# Mutating a nanobody against a peptidase A1 domain-containing protein

The target is a peptidase A1 domain-containing protein from Mesangiospermae: MGHFICYPPIELDVMSILSYTPLLQHPTTPDYYISVNAISINGEGRHFDGLGHGGVKLSTMVPYTTLRSHIYRSFLKNFVKATRGIPRAKRVKPFDLCLKTRTLGWTRVGLPVPQIDLELANGKNRTIFGANSMKKVSDNVACLAFVDGGKRAEQAVVIGSYQMENNFFLFDLVESRLGFSSSLFFVRTTCANFNFTSTL

The starting nanobody, numbered sequentially rather than by an antibody scheme: QVQLVESGGGLVQPGGSLRLSCVDSRSVSGFYRHNWYRQAPGKERELVAALSKSGKTHYADSVKGRFTISRDNAKNTVYLQMRDLKPEDTAVYYCNLRIFKPGAEDPWGQGTQVTVSS

Computed backbone of the complex, before any changes:
């Protein structure tokens, strides 16, 4: 059952909680993109200036968001800096940063780590919280669920399925826009409360 | 709700200069970034310049070396100094405050027109 795209039950008006950004379609494949200016942590992040790639790819084919190496290194450096007060755990492949979580509480949207923002070209923002940024790998260890996509990755950023779980996405092909929600945990629901659809 | 007020737009000849101002009377706690966007007729709004709380700057390639974003905290004012203006810089310029806090609304100014024409 899918965890990142939901069809809401009739009693929840999910359309009222959506934000929108332009949706770009690949001319010859069933691939979809959004335009992103930066990926940032606590307002600090590298802007994607001069790359000219037309967007950030959305993928159900990879589990974790991948970043081309130079973007990944900057992203990881900023997250390491922003989490200095949290004890580290031994790396668990494929992840490069793992945290001891015993002393961390839980928020409604997961572990209390810094939020990660996809700063969209239209001035809107998609925020990724601890529930989608940190993968629990054992009882007391969670790892940053973003991975190095390599120096020659075709796309600068490919958004993976883990970062989409328990968020609603509407692929509006008629209006060429992506509707997206914040974490469904804010409205005390999960994708398990919806009928899933493979047509998204 | 709107706390941002732009000024300084106008008509200028190619090669000229303008300084846009954006007054923000609010005190914002936490993490934020000041932005200038522009929108030319028939085009999508685009990011022109950004200034983080820590003082880091970013510029669109089309304006690098010609535009400078800065902040005067004593006056709660963000500036966009535009030099060597070109006809393609003609647009409505908007200031924006990006607030990195869940549930926060990001304020926008109403815009100020910049026209570069001989």
């Amino acid at each position: 059952m899918g965890h990142f795209i939901c069809y809401p039950p009739i009693e929840l008006d999910v359309m009222s909680i959506l934000s929108y950004t332009p949706l770009l379609q690949h001319p010859t494949t069933p691939d979809y993109y959004i335009s992103v200016n930066a990926i940032s942590i606590n307002g600090e992040g590298r802007h994607f200036d001069g790359l000219g790639h037309g967007g950030v790819k959305l993928s159900t084919m990879v589990p974790y968001t991948t970043l081309r190496s130079h973007i990944y290194r900057s992203f990881l450096k900023n997250f390491v800096k922003a989490t200095r007060g949290i004890p580290r755990a031994k790396r668990v492949k494929p992840f490069d940063l793992c945290l001891k979580t015993r002393t961390l509480g839980w928020t409604r949207v997961g572990l209390p780590v810094p939020q990660i923002d996809l700063e969209l070209a239209n001035g809107k923002n998609r925020t990724i919280f601890g529930a989608n940024s940190m993968k629990k790998v054992s009882d007391n260890v969670a790892c940053l669920a973003f991975v190095d996509g390599g120096k020659r990755a075709e796309q600068a950023v490919v958004i993976g399925s883990y970062q989409m779980e328990n968020n609603f996405f509407l692929f509006d092909l008629v209006e060429s826009r992506l509707g997206f929600s914040s974490s469904l945990f804010f409205v005390r629901t999960t994708c398990a409360n919806f009928n899933f659809t493979s047509t998204l | 709700q709107v706390q941002l007020v732009e000024s300084g737009g106008g008509l200028v000849q190619p090669g000229g200069s303008l300084r846009l101002s954006c007054v923000d009377s609010r005190s914002v706690s936490g993490f934020y970034r000041h932005n200038w966007y522009r929108q030319a007729p028939g085009k999508e709004r685009e990011l022109v310049a950004a200034l983080s709380k820590s003082g880091k700057t970013h510029y669109a390639d089309s304006v690098k070396g010609r535009f400078t974003i800065s902040r005067d905290n004593a006056k709660n004012t963000v500036y966009l100094q535009m030099r060597d203006l070109k006809p393609e810089d003609t647009a409505v310029y908007y200031c924006n405050l990006r607030i990195f806090k869940p549930g926060a609304e990001d304020p926008w100014g109403q815009g100020t027109q910049v026209t570069v024409s001989s």

All structures here are predicted, and binding outcomes are computed from them rather than measured.

## Methionine in place of Phe100

With methionine in place of Phe100 in CDR3, the binder is predicted to hold the target about as tightly as the template, our best design so far. The ring lies against target Gly43, Asp117 and Glu119, whereas methionine finds no lasting partner. Binder Phe31 and Ser54 lose contacts too, but binder Tyr32 settles against target Asn42 and Gly43, perhaps compensating. Phe100 stays.

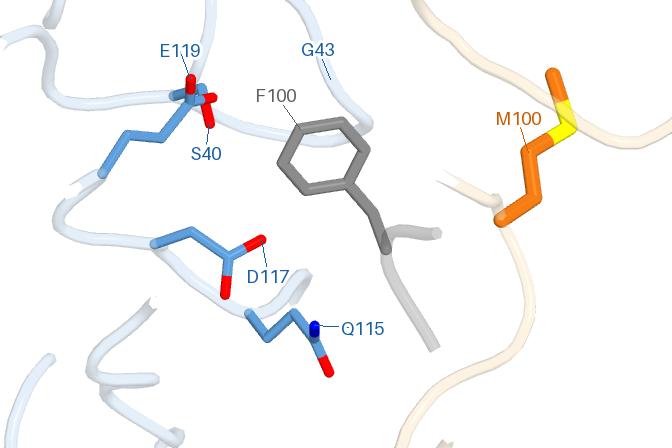
Methionine in place of Phe100 near target Gly43, Asp117 and Glu119, with the old side chain gray, the new one orange and target residues blue. Throughout, dashed lines are the polar contacts of just the one model drawn; some don't hold up in repeat predictions, and the text doesn't count them.

## Asparagine in place of Arg33, lysine of His58, tyrosine of Arg98

The mutant with asparagine in place of Arg33, lysine in place of His58 and tyrosine in place of Arg98, one in each CDR, is predicted to associate less readily than the template. Arg33 had a salt bridge to target Glu119, His58 rested on target His47, and Arg98 hydrogen-bonded to target Asn125. The mutant cannot be placed reliably, and no single mutation can be blamed. None is kept.

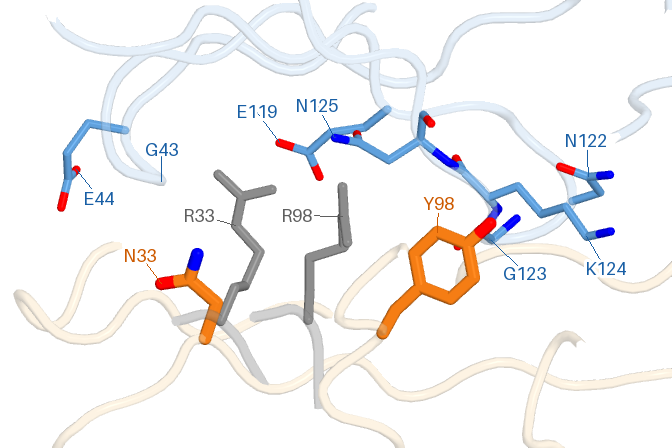
Tyr98 and Asn33, overlaid on the template's pose, near target Gly43, Glu119 and Asn125.

## Threonine in place of Lys101

Let's talk about threonine in place of Lys101 in CDR3. It leaves predicted binding essentially unchanged. Lysine only grazes target Gln115 and threonine makes no consistent contact, so little seems to be at stake. Lys101 remains.

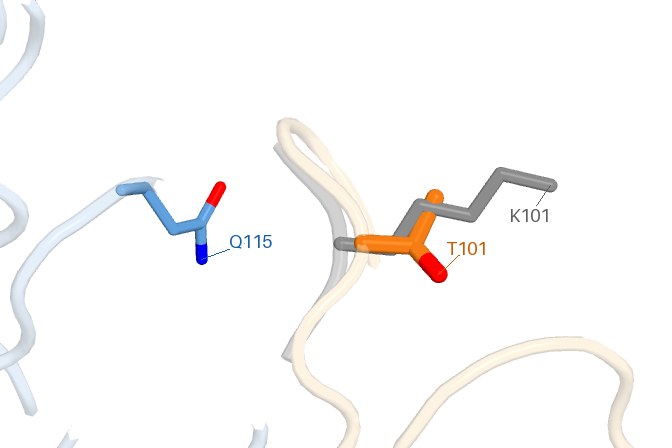
Threonine in place of Lys101, near target Gln115.

## Lysine in place of Arg98

With lysine in place of Arg98 in CDR3, the binder is expected to grip more tightly than the template. Lysine keeps the charge and the hydrogen bond to target Asn125, and adds one to the backbone of target Gly123. Its compact amine may fit here better than a broad guanidinium. Elsewhere, binder Arg33 leaves target His47, and a like-charge approach between binder Asp61 and target Asp49 disappears. Lys98 enters the template.

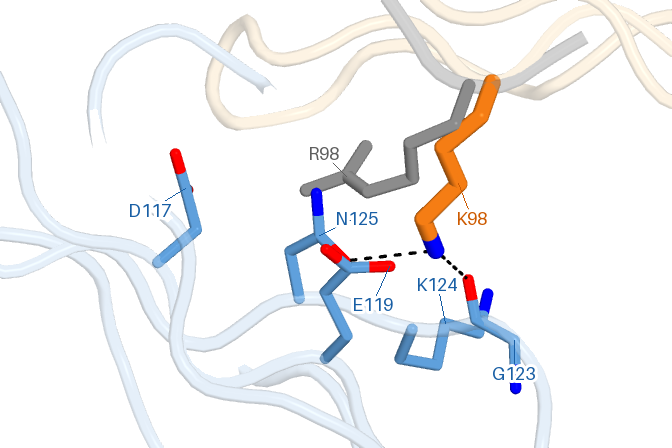
Lysine in place of Arg98, near target Gly123 and Asn125.

## Tyrosine in place of Ser52, isoleucine of Phe100, arginine of Pro102

This mutant has tyrosine in place of Ser52 in CDR2, with isoleucine in place of Phe100 and arginine in place of Pro102 in CDR3. It is modelled to associate about as readily as the template, in a different pose. Serine made only glancing contacts, while tyrosine packs and hydrogen-bonds with target His47. Ile100 trades the ring's contacts for target Asn42, and Arg102 keeps target Phe129 but loses Phe186. Gains and losses seem to cancel, and the template stands.

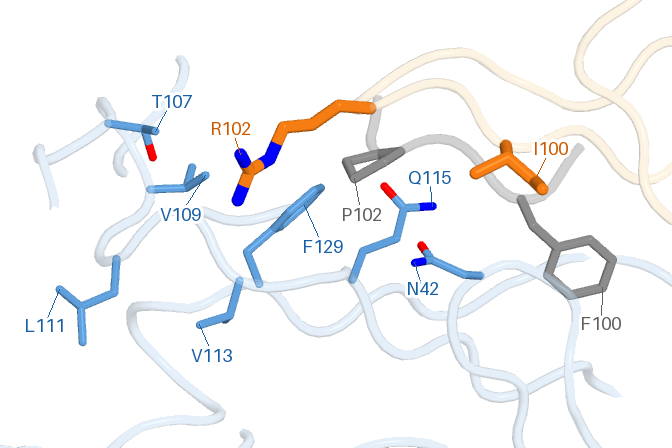
Arg102 and Ile100 near target Asn42 and Phe129, with the old binder overlaid on the new pose.

## Isoleucine in place of Phe100

Take isoleucine in place of Phe100 alone. It makes little difference to computed binding. The pose shifts, and isoleucine takes over none of the ring's contacts. Binder Tyr32, Arg33 and Tyr37 gain interactions while Phe31, Ser54 and Lys98 lose some, so the interface appears to absorb the mutation by rearranging. Phe100 is retained.

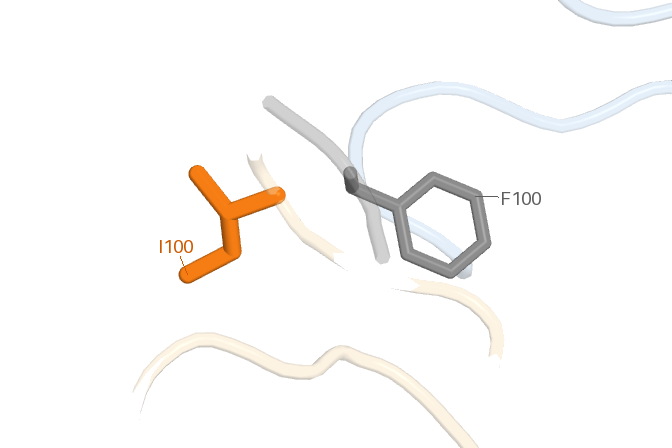
Isoleucine in place of Phe100, with the old binder overlaid on the new pose.

## Tyrosine in place of Phe31

With tyrosine in place of Phe31 in CDR1, the binder is predicted to hold on more loosely than the template. Phenylalanine leans on target Asn42, and the mutant has no dependable pose. A hydroxyl at the tip of so long a side chain may be hard to accommodate. The mutation is dropped.

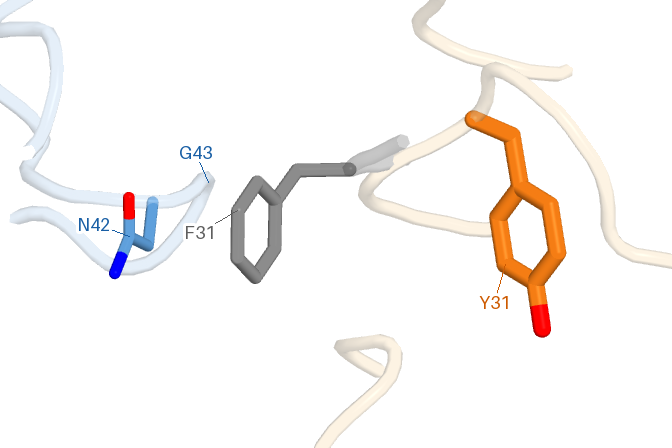
Tyrosine in place of Phe31, overlaid on the template's pose, near target Asn42 and Gly43.

## Threonine in place of Phe31

The mutant with threonine in place of Phe31 is predicted to associate more readily than the template. Threonine gives up target Asn42, but the binder shifts. Its Arg33 and framework Arg45 now hydrogen-bond to the target backbone at Gly43 and Asn122 respectively, and its Tyr37 meets target Gly123. Removing the ring plausibly lets the whole surface seat better. Thr31 is carried forward.

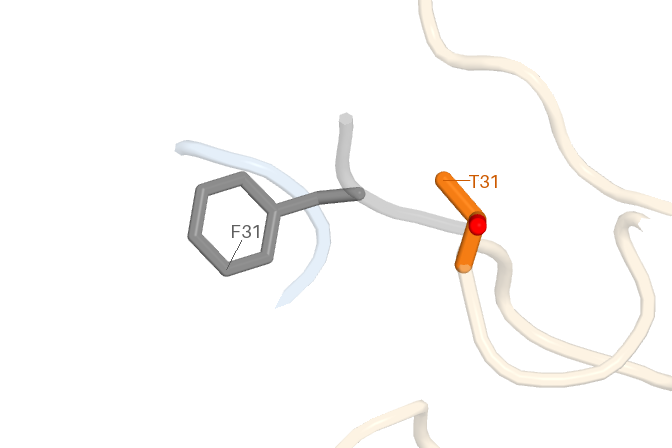
Threonine in place of Phe31, with the old binder overlaid on the new pose.

## Tyrosine in place of Lys98, asparagine of Phe100, isoleucine of Pro102

Consider tyrosine in place of Lys98, asparagine in place of Phe100 and isoleucine in place of Pro102. Together they hurt predicted binding. Tyr98 hydrogen-bonds to target Ser40 and Asp117, Asn100 also bonds to Asp117, and Ile102 stays on target Phe129. However, lysine's bonds to target Gly123 and Asn125 go, as does binder Arg33's to target Gly43. Losing a positive charge beside the target's acidic Asp117 and Glu119 may matter, though this mutant does not isolate it. The template stands.

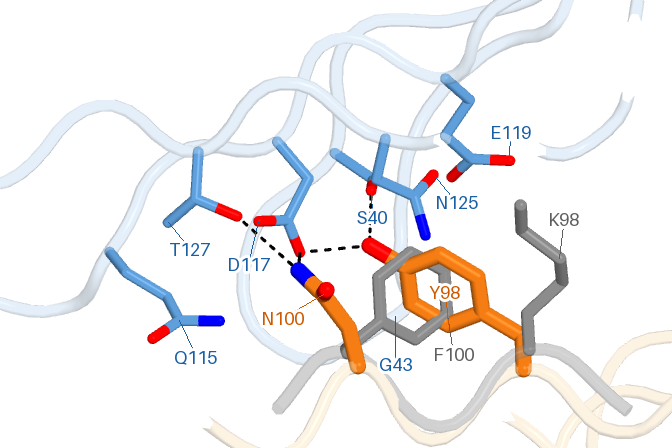
Asn100 and Tyr98, near target Ser40, Asp117 and Glu119.

## Glutamate in place of Asp106

With glutamate in place of Asp106 in CDR3, the modelled grip is about as tight as the template's. Aspartate just brushes target Gly123, while the longer glutamate reaches a hydrogen bond with target Asn125. Binder Arg45 loses its bond to target Asn122, possibly an even trade. Asp106 stays.

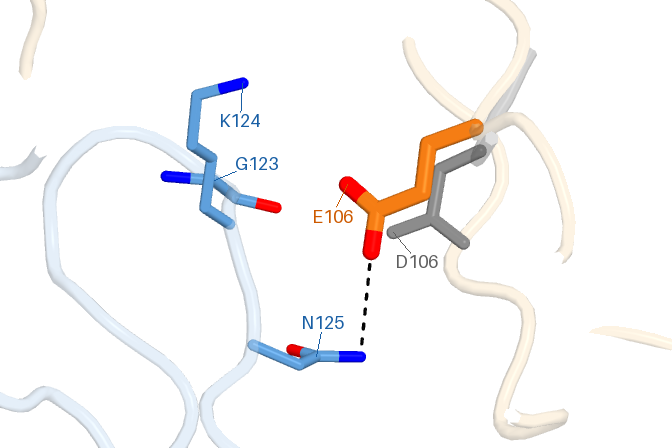
Glutamate in place of Asp106, near target Gly123 and Asn125.

## Glutamine in place of His58

The mutant with glutamine in place of His58 in CDR2 is expected to associate far less readily than the template. The histidine lies against target His47, and without it no convincing pose emerges. Glutamine can still hydrogen-bond, which suggests that the flat ring is what counts. His58 is retained.

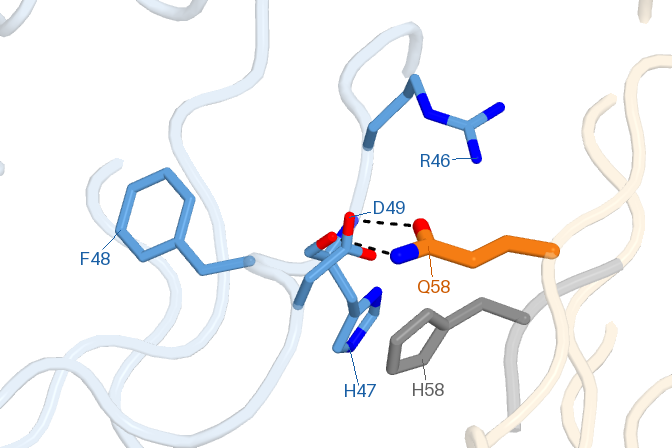
Glutamine in place of His58, near target His47 and Asp49.

## Arginine in place of Pro102

Let's look at arginine in place of Pro102 by itself. It helps predicted binding. Proline touches target Gln115 and Phe129, while arginine keeps only Phe129, an aromatic partner suited to its long, cationic side chain. In the binder framework, Tyr37 gains target Asn122 and Glu44 gains target Pro22, so the benefit may partly come from a freer loop letting the framework settle. Arg102 joins the template.

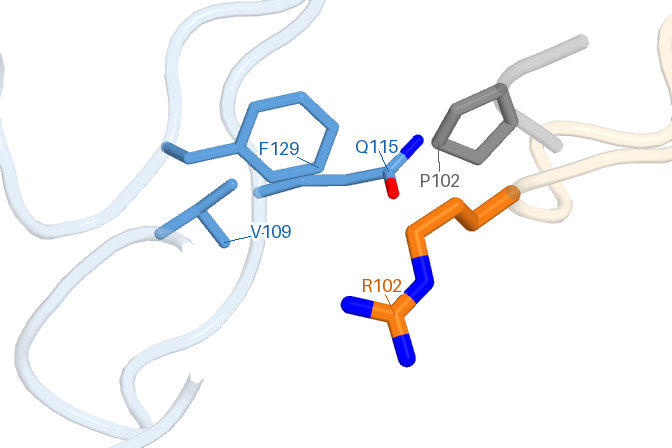
Arginine in place of Pro102, near target Gln115 and Phe129.

## Tryptophan in place of Phe100, asparagine of Lys101, methionine of Arg102

With tryptophan in place of Phe100, asparagine in place of Lys101 and methionine in place of Arg102, the binder is predicted to hold on far more loosely than the template. No reliable pose remains. Tryptophan may overfill the ring's site over target Ser40, Gly43, Asp117 and Glu119, and CDR3 sheds two positive charges, but these effects cannot be separated. All are discarded.

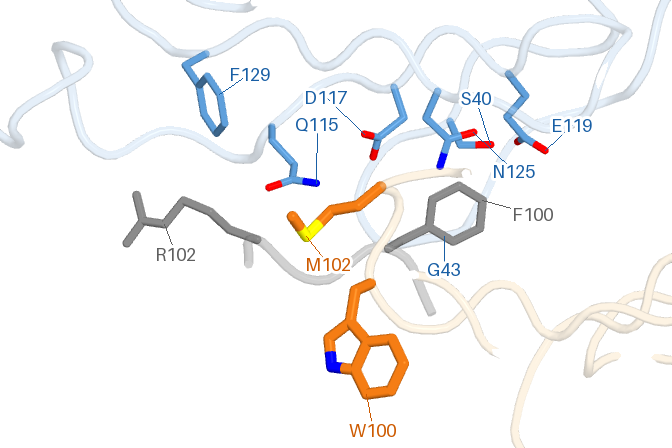
Trp100 and Met102, overlaid on the template's pose, near target Asp117, Glu119 and Phe129.

## Tyrosine in place of Ser52

The mutant with only tyrosine in place of Ser52 is computed to associate less readily than the template. Serine has no stable partner, whereas tyrosine packs and hydrogen-bonds with target His47. Meanwhile binder Arg33 loses its hydrogen bond to target Ser40, and binder Leu47 moves from target Asn37 to His47. The local gain apparently costs more elsewhere, and Ser52 stays.

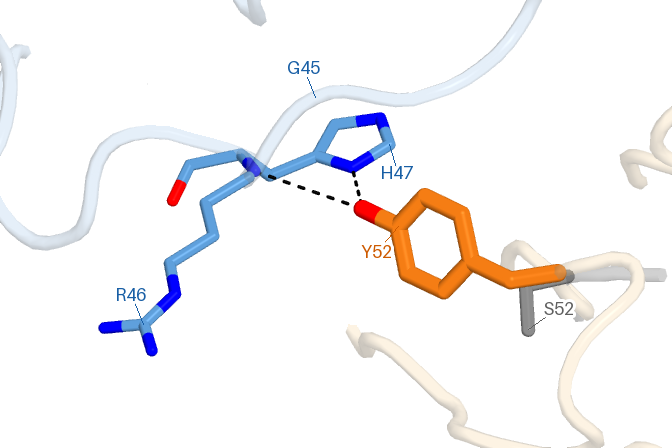
Tyrosine in place of Ser52, near target Arg46 and His47.

## Tyrosine in place of Ser52, glycine of Lys56, isoleucine of Phe100

Now take tyrosine in place of Ser52, glycine in place of Lys56 and isoleucine in place of Phe100. The combination helps predicted binding. Tyr52 engages target His47 again and also lies against Arg46. In CDR2, Gly56 replaces an unengaged lysine, and neighbouring Thr57 gains a backbone hydrogen bond to target Arg46. Ile100 leaves the ring's site for target Asn42, while binder Lys98 trades its bond to target Gly123 for packing against Asp117.

Neither Tyr52 nor Ile100 helped alone. Glycine may let CDR2 accommodate the tyrosine, but it is untested alone, so the credit belongs to the set. All three enter the template.

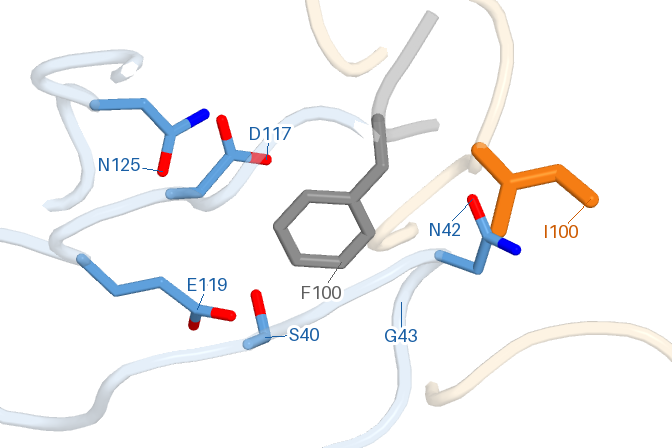
Isoleucine in place of Phe100, near target Asn42, Gly43 and Asp117.

## Phenylalanine in place of Gly103

With phenylalanine in place of Gly103 in CDR3, the binder is expected to hold on about as tightly as the template. Glycine scarcely reaches target Gln115, whereas the ring meets target Phe129 and Phe186. The contacts do not explain why this aromatic packing earns nothing. Gly103 remains.

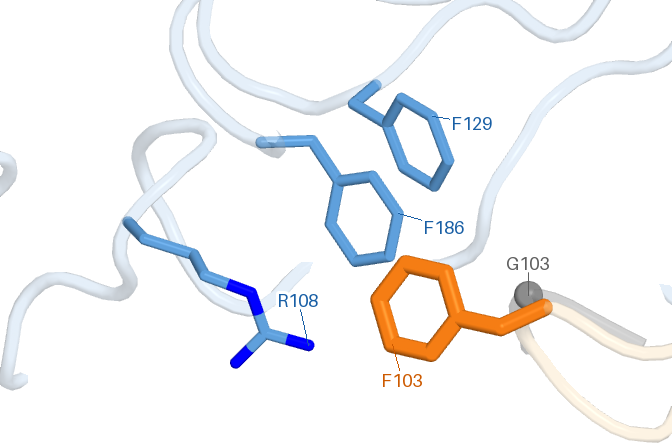
Phenylalanine in place of Gly103, near target Phe129 and Phe186.

## Tryptophan in place of Tyr52, tyrosine of Ile99, phenylalanine of Arg102

The mutant with tryptophan in place of Tyr52, tyrosine in place of Ile99 and phenylalanine in place of Arg102 is predicted to associate far less readily than the template. Its placement is uncertain. Tryptophan may not reproduce tyrosine's bonds to target His47, position 102 loses its charge beside target Phe129, and Ile99, without a regular target partner, might support CDR3. Any of these could be responsible, and none is kept.

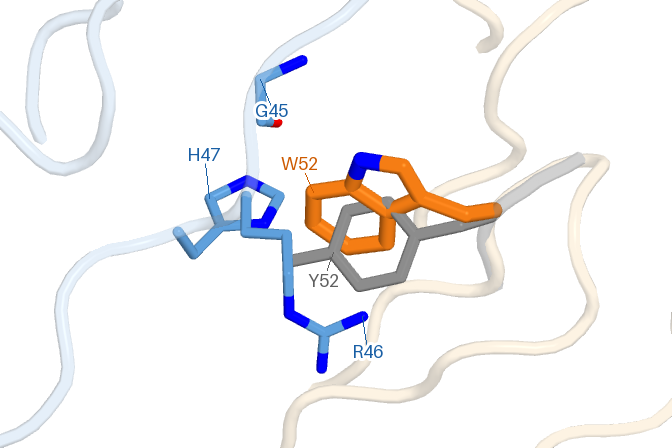
Tryptophan in place of Tyr52, overlaid on the template's pose, near target Arg46 and His47.

## Glutamine in place of Arg33

With glutamine in place of Arg33 in CDR1, the predicted hold is far looser than the template's. Arginine forms a salt bridge with target Glu119 while packing and hydrogen-bonding with target His47. Shorter, neutral glutamine probably cannot serve both, and the mutant finds no trustworthy pose. Arg33 stays.

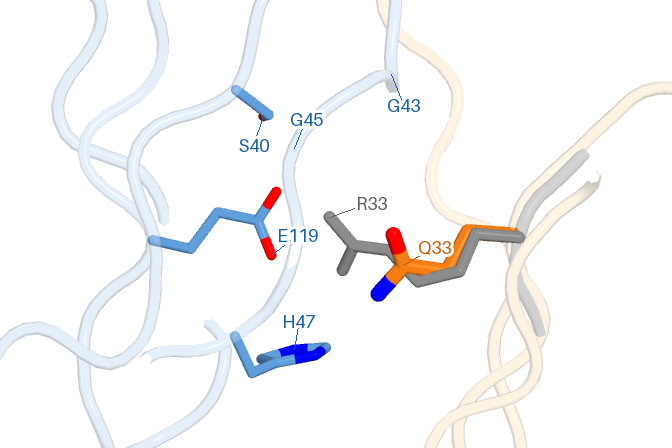
Glutamine in place of Arg33, overlaid on the template's pose, near target His47 and Glu119.

## The resulting design and what the target wants

The best design carries Thr31, Tyr52, Gly56, Lys98, Ile100 and Arg102, and is predicted to bind far better than the starting nanobody, with a confidently modelled interface: QVQLVESGGGLVQPGGSLRLSCVDSRSVSGTYRHNWYRQAPGKERELVAALYKSGGTHYADSVKGRFTISRDNAKNTVYLQMRDLKPEDTAVYYCNLKIIKRGAEDPWGQGTQVTVSS

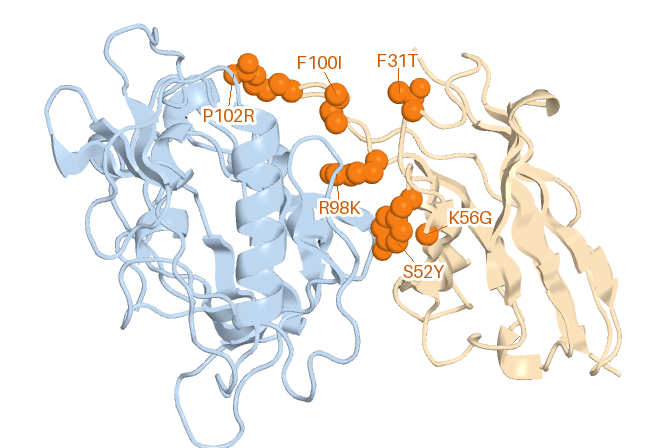
The whole final complex, with the target pale blue, the binder pale orange and side chains that differ from the start as orange spheres.

The predictions favor positive charge facing the target's acidic strand, with binder Arg33 paired to Glu119 and binder Lys98 to Asp117. They also favor rings around target His47: histidine at binder position 58, and tyrosine at 52 when accompanied by Gly56 and Ile100. Arginine at 102 suits target Phe129, and the small threonine at 31 does better than either aromatic residue tried. The binder framework takes part too, with Tyr37, Arg45 and Trp108 covering target Asn122 and Gly123, although those positions are untested.

The predictions argue against glutamine at binder position 33 or 58, tyrosine at 31, and combinations that add aromatic bulk to CDR3 while removing its positive charge. An extra contact, as at 103 or 106, need not improve predicted binding, so each side chain is best judged by how the rest of the interface settles around it.